# A nanobody against a DUF5615 domain-containing protein

Target, a DUF5615 domain-containing protein: MKFLVDMPLSPKTAKFLLSLGYDAIHLFEVSQITATDSEIIEMGKKQNRIILTMDLDFGTILAHTGASIPGVIIFRIRYATVDRVNFYLKKLLGTFTEGKIKNSVIVIEETRIRHRPLPIKSE

Starting nanobody, numbered sequentially along the chain: QVQLVESGGGLVQAGGSLRLSCAASRSISINYIMGWYRQAPGKQRELVADIDGDGGTFYADSVKGRFTIARDNAKNTAYLQMNSLKPEDTAVYYCNALDFEDSGPALWGQGTQVTVSS

A model of the two together, with the target as the first chain:
């Protein structure tokens, strides 16, 4: 699996994914650190990367476009330190199949895990 | 369906120890993260510790080195060993279980009171 880590998350989370044997880049590593959510989604689609973020707007954009990719993981936990994000991320990657992660919007909250398969239907 | 029951709370003097237990009423998958949260009067609920089915743990900074979370998958039980207790550890302690395999709300216990006297 390949990942694109959004600016609200630490570059240390991208390094953590590399240490697990995944391909990961952080937006800091690309020249456009002011990319919009739509631009980040397009980068994830073109590069076949799952997006890691804290911003619920990614789910909304994907719902409106009806897209089947990229998969998005959204962290909505209190005290989202690097260690806590990495703890939840490791559990998710060990529990969900690659296919499920690549084609879903997954929201990690302290009180629940939400997942919605892509494309998200408006009906 | 699955219920969580906490036990082991009580009154203890500062510097003392308590061990909390959280027993699930049915078998719990290794895909659950079990955790302990606490809430003091007038405060927001805060994370204390998490444990996954493979023994990976996370601790809040305020309890690192004093508290240890453990899990017995055969007994469907999580434990919180609390050492070197301080008056600021006084709270209602809640167990939860968060299922990563199914969408849905986490399971929560009813809570157990821990009171640390000076």
């Amino acid at each position: 699996m390949k990942f694109l880590v959004d600016m609200p998350l630490s570059p240390k989370t991208a390094k953590f994914l590399l240490s697990l044997g995944y391909d990961a880049i952080h937006l800091f590593e690309v020249s456009q650190i002011t990319a919009t959510d739509s631009e980040i989604i397009e980068m994830g689609k073109k590069q076949n990367r799952i997006i890691l973020t804290m911003d619920l707007d990614f789910g909304t954009i994907l719902a409106h476009t009806g897209a089947s990719i990229p998969g998005v993981i959204i962290f909505r936990i209190r005290y989202a330190t690097v260690d806590r994000v990495n703890f939840y991320l490791k559990k998710l990657l060990g529990t969900f199949t690659e296919g499920k992660i690549k084609n879903s919007v997954i929201v990690i909250e302290e009180t629940r895990i939400r997942h919605r398969p892509l494309p998200i239907k408006s009906e | 369906q699955v219920q969580l029951v906490e036990s082991g709370g009580g009154l203890v003097q500062a510097g003392g120890s308590l061990r909390l237990s959280c027993a699930a009423s049915r078998s719990i998958s290794i895909n659950y993260i079990m955790g302990w949260y606490r809430q003091a009067p007038g405060k927001q609920r805060e994370l204390v510790a998490d444990i996954d089915g493979d023994g990976g743990t996370f601790y809040a900074d305020s309890v690192k080195g004093r508290f240890t979370i453990a899990r017995d998958n055969a007994k469907n039980t999580a434990y919180l060993q609390m050492n070197s207790l301080k008056p600021e550890d006084t709270a209602v302690y809640y167990c939860n279980a968060l299922d990563f395999e199914d969408s849905g709300p986490a399971l929560w216990g009813q809570g157990t009171q821990v009171t640390v006297s000076s």

Every structure and every verdict on binding here was computed, and none was measured.

## CDR3 and the target's C-terminal segment

Round 1 made the substitution N96H at the base of the nanobody's CDR3, where Asn96 only grazed the target's Glu110. The variant came out ahead in the prediction, and His96 was kept. The histidine made no persistent contact with the target, so the interface offers no direct explanation for the gain.

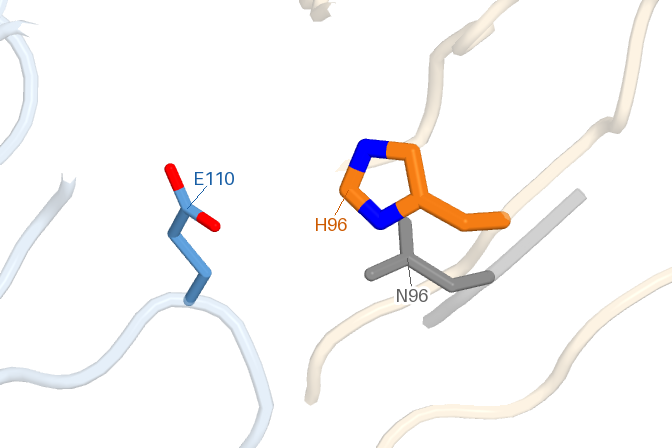
N96H beside the target's Glu110, with the old side chain in gray, the new one in orange and target residues in blue. Only one of the repeated predictions is pictured each time, with dashes for its possible hydrogen bonds; only those that persist from model to model count as bonds in the text.

Round 2 tried S103V farther along CDR3, where the serine hydrogen-bonded to the backbone of the target's Ile113. The prediction put this variant ahead, making it the best design so far. Val103 packed against the target's Phe96 and Ile113, and new hydrogen bonds appeared nearby: from the backbone of the binder's Glu101 to the target's Lys100, and between the backbones of the binder's Gly104 and the target's Ile113. A small, branched hydrophobic side chain probably suited this nonpolar patch and helped settle the loop against the target's strand.

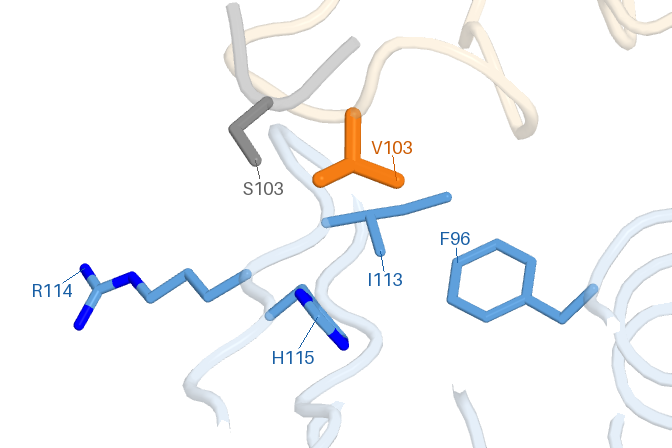
S103V with the target's Phe96, Ile113, Arg114 and His115.

## The helical face from Asp83 to Thr95

Round 3 combined Y32F+D50P+F58R. In CDR1, Tyr32 had only brushed the target's Lys91. In CDR2, Asp50 lay against the target's Phe87 and hydrogen-bonded to Tyr88, while Phe58 rested on Asp83, Arg84 and Phe87 of the same helix. This design fell far behind in the prediction and was dropped. It could not be placed on the target with confidence. Proline cannot reproduce the aspartate's side-chain hydrogen bond, and arginine would bring positive charge close to the target's Arg84, but this round could not apportion the blame.

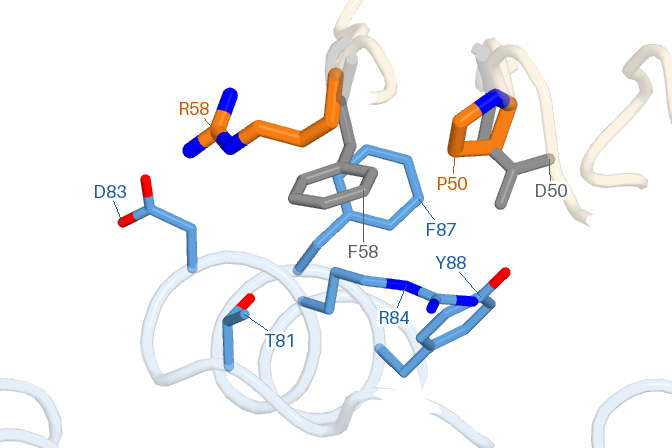
F58R and D50P with the target's Thr81, Asp83, Arg84, Phe87 and Tyr88.

In round 4, F58W alone enlarged the ring lying over the target's Asp83, Arg84 and Phe87. The variant came out well behind, so Phe58 stayed. Tryptophan reached the same residues, but the contacts around it shifted. The binder's Tyr37 lost its hydrogen bond to the target's Arg84 and its packing on Glu110, while the binder's Asp50 gave up the target's Tyr88 for a salt bridge with Arg84. The indole may have been too bulky to fit without disturbing its neighbours.

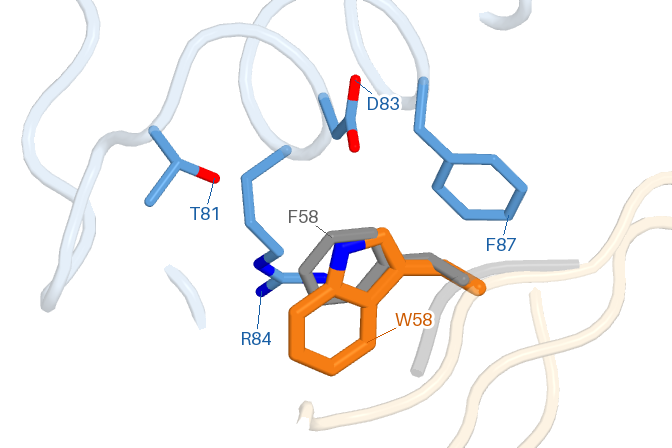
F58W with the target's Thr81, Asp83, Arg84 and Phe87.

Round 5 tested F100L in CDR3. The binder's Phe100 sat among the target's Tyr88, Lys91, Leu92, Thr95 and Ile113, spanning helix and strand. Leucine left the design far behind in the prediction and was not kept. No reliable binding arrangement emerged, which suggests that hydrophobicity alone was insufficient and that the site needed the reach and flat face of the ring.

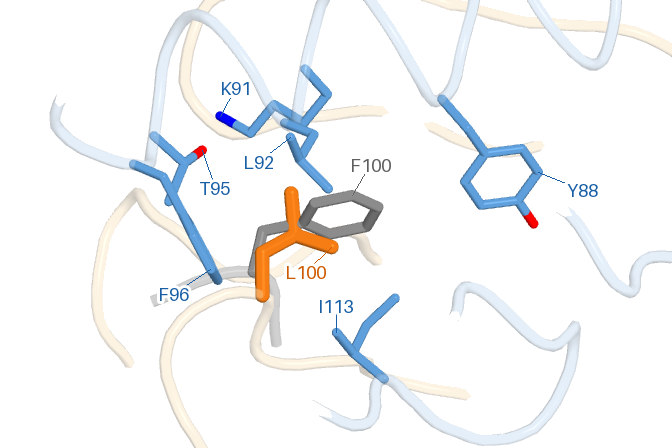
F100L with the target's Tyr88, Lys91, Leu92, Thr95, Phe96 and Ile113.

Round 6 made the same exchange in CDR2, F58L, replacing the phenylalanine that covered the target's Asp83, Arg84 and Phe87. Here the variant came out ahead, and Leu58 was carried forward. Leucine preserved that packing, although the binder's Glu101 lost its backbone hydrogen bond to the target's Lys100. The contacts do not show where the gain came from. Taken with the tryptophan result, it suggests a site with limited room, where a compact hydrophobic group fits more easily than a ring.

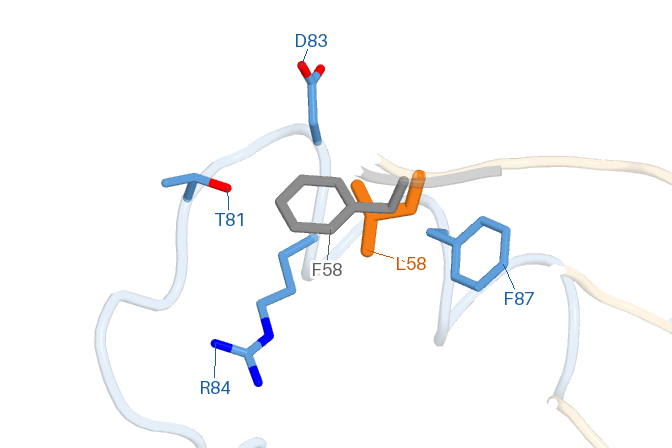
F58L with the target's Thr81, Asp83, Arg84 and Phe87.

## CDR contacts across helix and strand

Round 7 changed all three loops with N31T+T57H+V103D. The binder's Asn31 had packed on the target's Thr95, its Thr57 had skimmed Phe87, and its Val103 had lain against Phe96 and Ile113. The combination came out behind the best design so far and was set aside. Thr31 and His57 behaved much like their predecessors. Asp103 lost the hydrophobic packing, and its backbone instead hydrogen-bonded to the target's Arg112. The binder's Gly104 let go of the Ile113 backbone, while its Glu101 picked up contact with the target's Thr95. A charge on the nonpolar patch is the likeliest cause, though it was not tested alone.

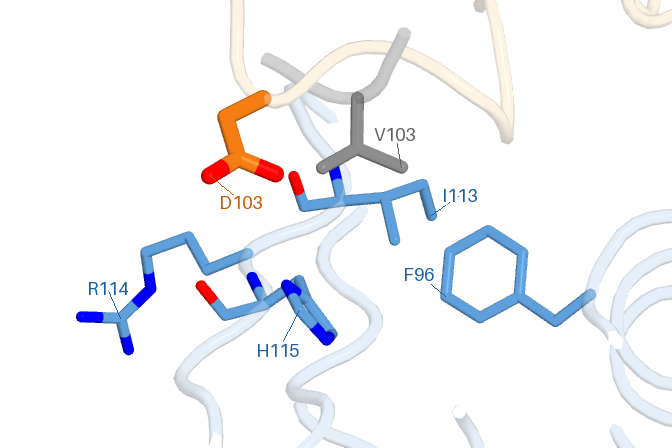
V103D with the target's Phe96, Ile113, Arg114 and His115.

Round 8 used D50E to lengthen the CDR2 acid that touched the target's Phe87 and hydrogen-bonded to Tyr88. The two designs came out about level in the prediction, and Asp50 remained for the time being. Glutamate kept both interactions and added packing on Tyr88. The binder's His96 gained a hydrogen bond to the backbone of the target's Glu110, but its Asp52 lost contact with the target's Lys91. These changes may have cancelled out.

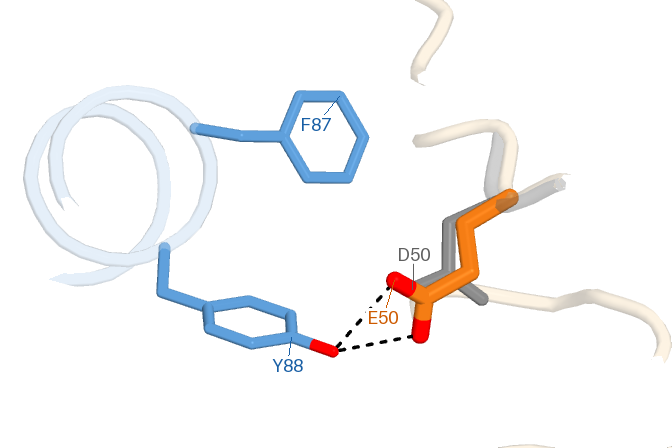
D50E with the target's Phe87 and Tyr88.

Round 9 introduced I51K next door, at a CDR2 residue with only marginal contact to the target's Phe87. The prediction placed it behind, and isoleucine was retained. Lysine was just as marginal, so the contacts do not account for the loss. This position usually points into a nanobody's core, where a charge could unsettle the loop.

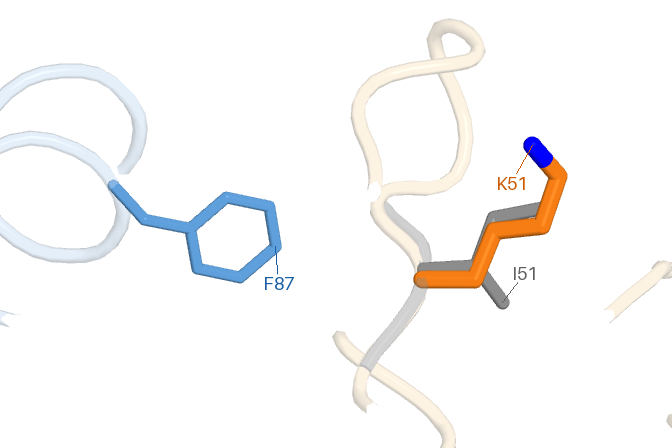
I51K with the target's Phe87.

Round 10 applied F100V to the CDR3 ring lodged among the target's Tyr88, Lys91, Leu92, Thr95 and Ile113. The variant came out behind by a wide margin and was discarded. Valine no longer reached Tyr88, though it held the other contacts. New packing by the binder's Asp52 on the target's Phe87, and by its Glu101 on Thr95, did not compensate. As with leucine, a smaller aliphatic group apparently could not fill the place of the ring.

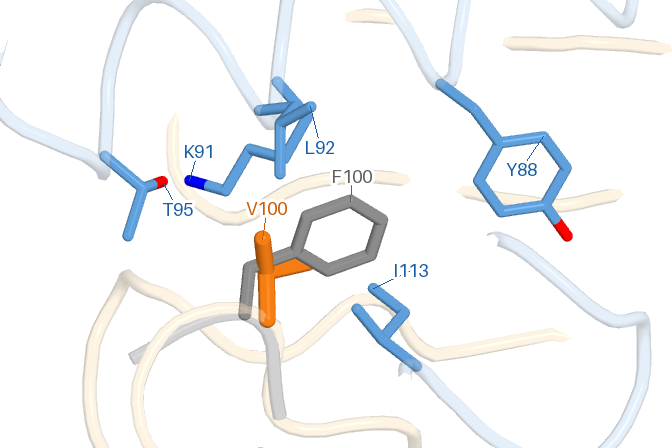
F100V with the target's Tyr88, Lys91, Leu92, Thr95 and Ile113.

In round 11, G104L added a side chain to the CDR3 glycine whose backbone paired with that of the target's Ile113. This put the design far behind in the prediction, so the glycine stayed. Leu104 lost the backbone hydrogen bond and only grazed the target's Arg112. The binder's Val103 also came off the target's Phe96, and its Asp52 off Lys91. Glycine probably allowed a close approach or a backbone conformation that leucine could not.

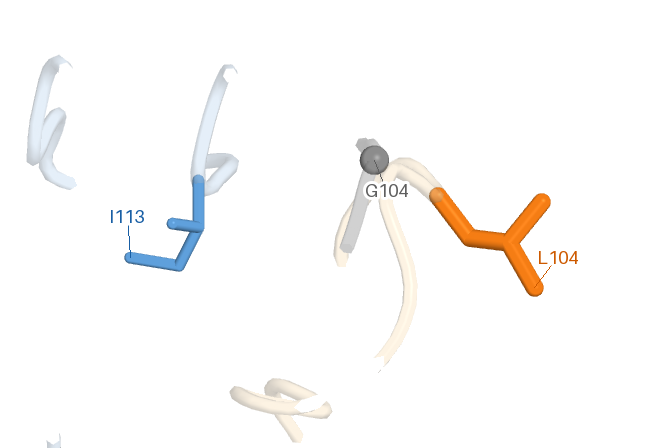
G104L with the target's Ile113.

Round 12 tried L58R in CDR2, where leucine packed on the target's Asp83, Arg84 and Phe87. The variant trailed far behind and was not adopted. As in round 3, which also placed arginine here, no trustworthy complex was predicted, and this time that substitution alone was enough. Although the target's Asp83 offered a possible salt bridge, repulsion from Arg84 and the loss of nonpolar packing on Phe87 plausibly mattered more.

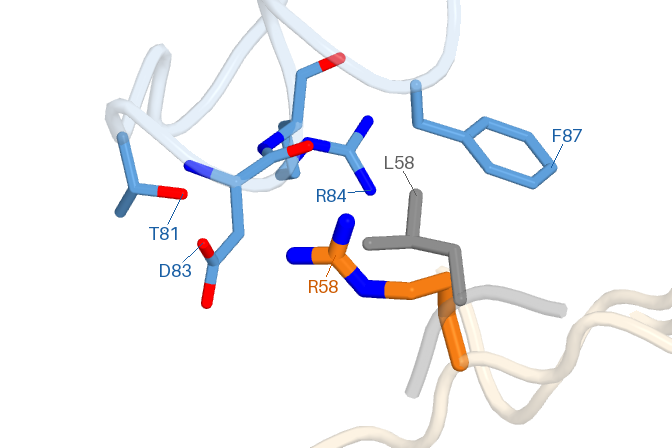
L58R with the target's Thr81, Asp83, Arg84 and Phe87.

## Around the target's Lys91 and Thr111

Round 13 brought together N31S+D50E+L98Q. In CDR1, Asn31 had rested on the target's Thr95. In CDR2, Asp50 had engaged the target's Phe87 and Tyr88, and in CDR3, Leu98 had packed on its Arg112 and Ile113. The trio came out ahead in the prediction, and all three were carried forward.

Ser31 made only glancing contact with the target's Lys91 and Thr95. Glu50 packed on and hydrogen-bonded to Tyr88, leaving Phe87, while Gln98 kept the leucine's contacts. The binder's His96 again bonded to the backbone of the target's Glu110, and its Glu101 touched the target's Thr95 and recovered the backbone bond to Lys100. Glutamine may suit a spot beside a charged arginine better than leucine does. Still, D50E had been neutral alone and the other two were never isolated, so the credit belongs to the combination.

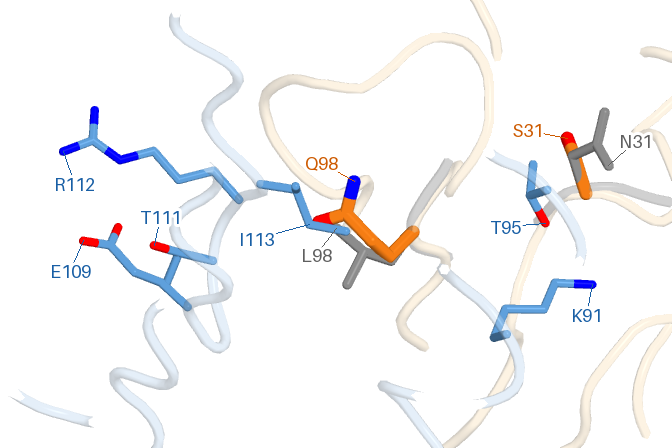
L98Q and N31S with the target's Lys91, Thr95, Glu109, Thr111, Arg112 and Ile113.

Round 14 placed I33W in CDR1, where isoleucine nestled against the target's Phe87, Tyr88 and Lys91. The design came out a long way behind, and Ile33 was kept. The prediction gave no dependable placement on the target, most likely because the indole was too large for a position already close against the helix.

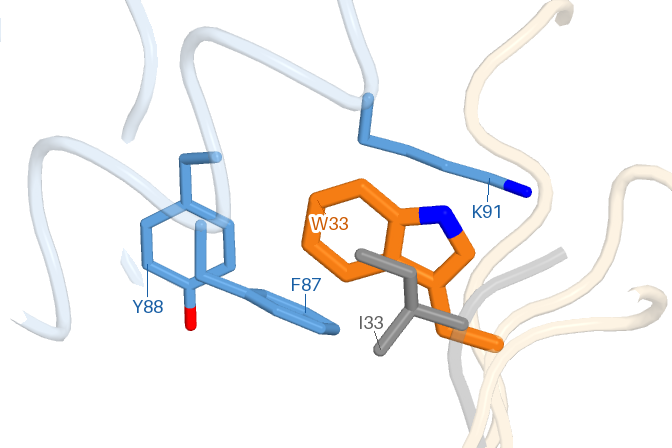
I33W with the target's Phe87, Tyr88 and Lys91.

Round 15 made G53Q at a CDR2 glycine that lay just within reach of the target's Lys91. It came out behind in the prediction and was left out. Glutamine did form a hydrogen bond to Lys91, so the contacts do not explain the outcome. An exposed bond to a flexible lysine may be worth less than the freedom glycine gives the loop.

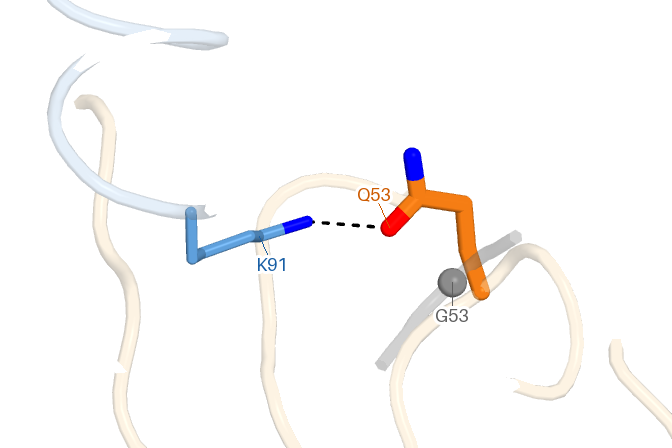
G53Q with the target's Lys91.

Round 16 removed a methyl group from CDR3 with A106G. The alanine had packed on the target's Thr111 and shared a backbone hydrogen bond with it. The glycine variant fell behind the best design so far, and Ala106 stayed. The backbone bond survived, but the packing vanished, as did the bond from the binder's His96 to the target's Glu110. The binder's Glu50 regained contact with the target's Phe87. The methyl probably both covered Thr111 and stiffened this stretch of the loop.

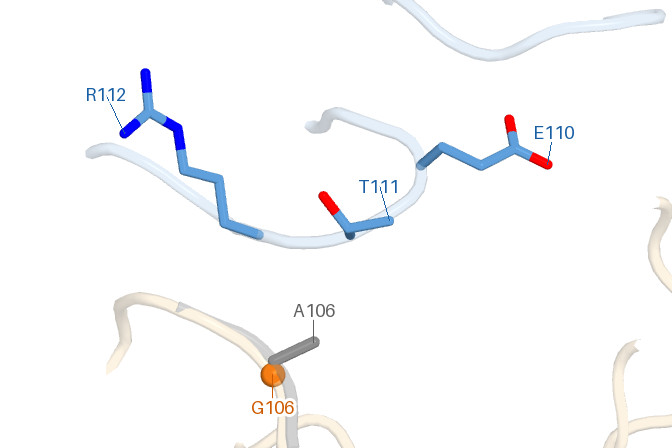
A106G with the target's Glu110, Thr111 and Arg112.

## The interface as a whole

The best design overall came from round 13 and carried N31S+D50E+F58L+N96H+L98Q+S103V. It came out far ahead of the starting nanobody in the prediction, with a confidently modelled interface.

Final nanobody: QVQLVESGGGLVQAGGSLRLSCAASRSISISYIMGWYRQAPGKQRELVAEIDGDGGTLYADSVKGRFTIARDNAKNTAYLQMNSLKPEDTAVYYCHAQDFEDVGPALWGQGTQVTVSS

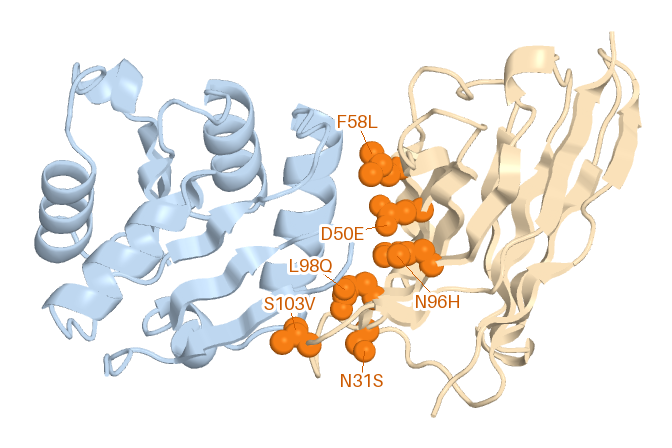
The final complex, with the target in pale blue, the binder in pale orange and the side chains that differ from the start as orange spheres.

On the target's helical face, the predictions favored closely sized hydrophobic side chains. The binder's Phe100 bridged the target's helix and Ile113, and neither leucine nor valine could replace it. Binder position 58 did best with leucine over the target's Asp83, Arg84 and Phe87, and position 33 preferred isoleucine to tryptophan. Either acid at binder position 50 could hydrogen-bond to the target's Tyr88. The framework contributed too, with Tyr37 bonded to the target's Arg84 and Lys64 forming a salt bridge with Asp83, though neither was varied.

Along the target's segment from Glu110 to Ile113, the predictions favored a CDR3 lying backbone to backbone with it. That meant glycine at binder position 104, alanine at 106, and valine at 103 to cover the target's Phe96 and Ile113, with histidine at 96 and, as part of a combination, glutamine at 98. They disfavored a smaller side chain at binder position 100, tryptophan at 33 or 58, positive charge at 51 or 58, larger residues in place of Gly53 or Gly104, loss of the methyl at 106, and probably an acid at 103.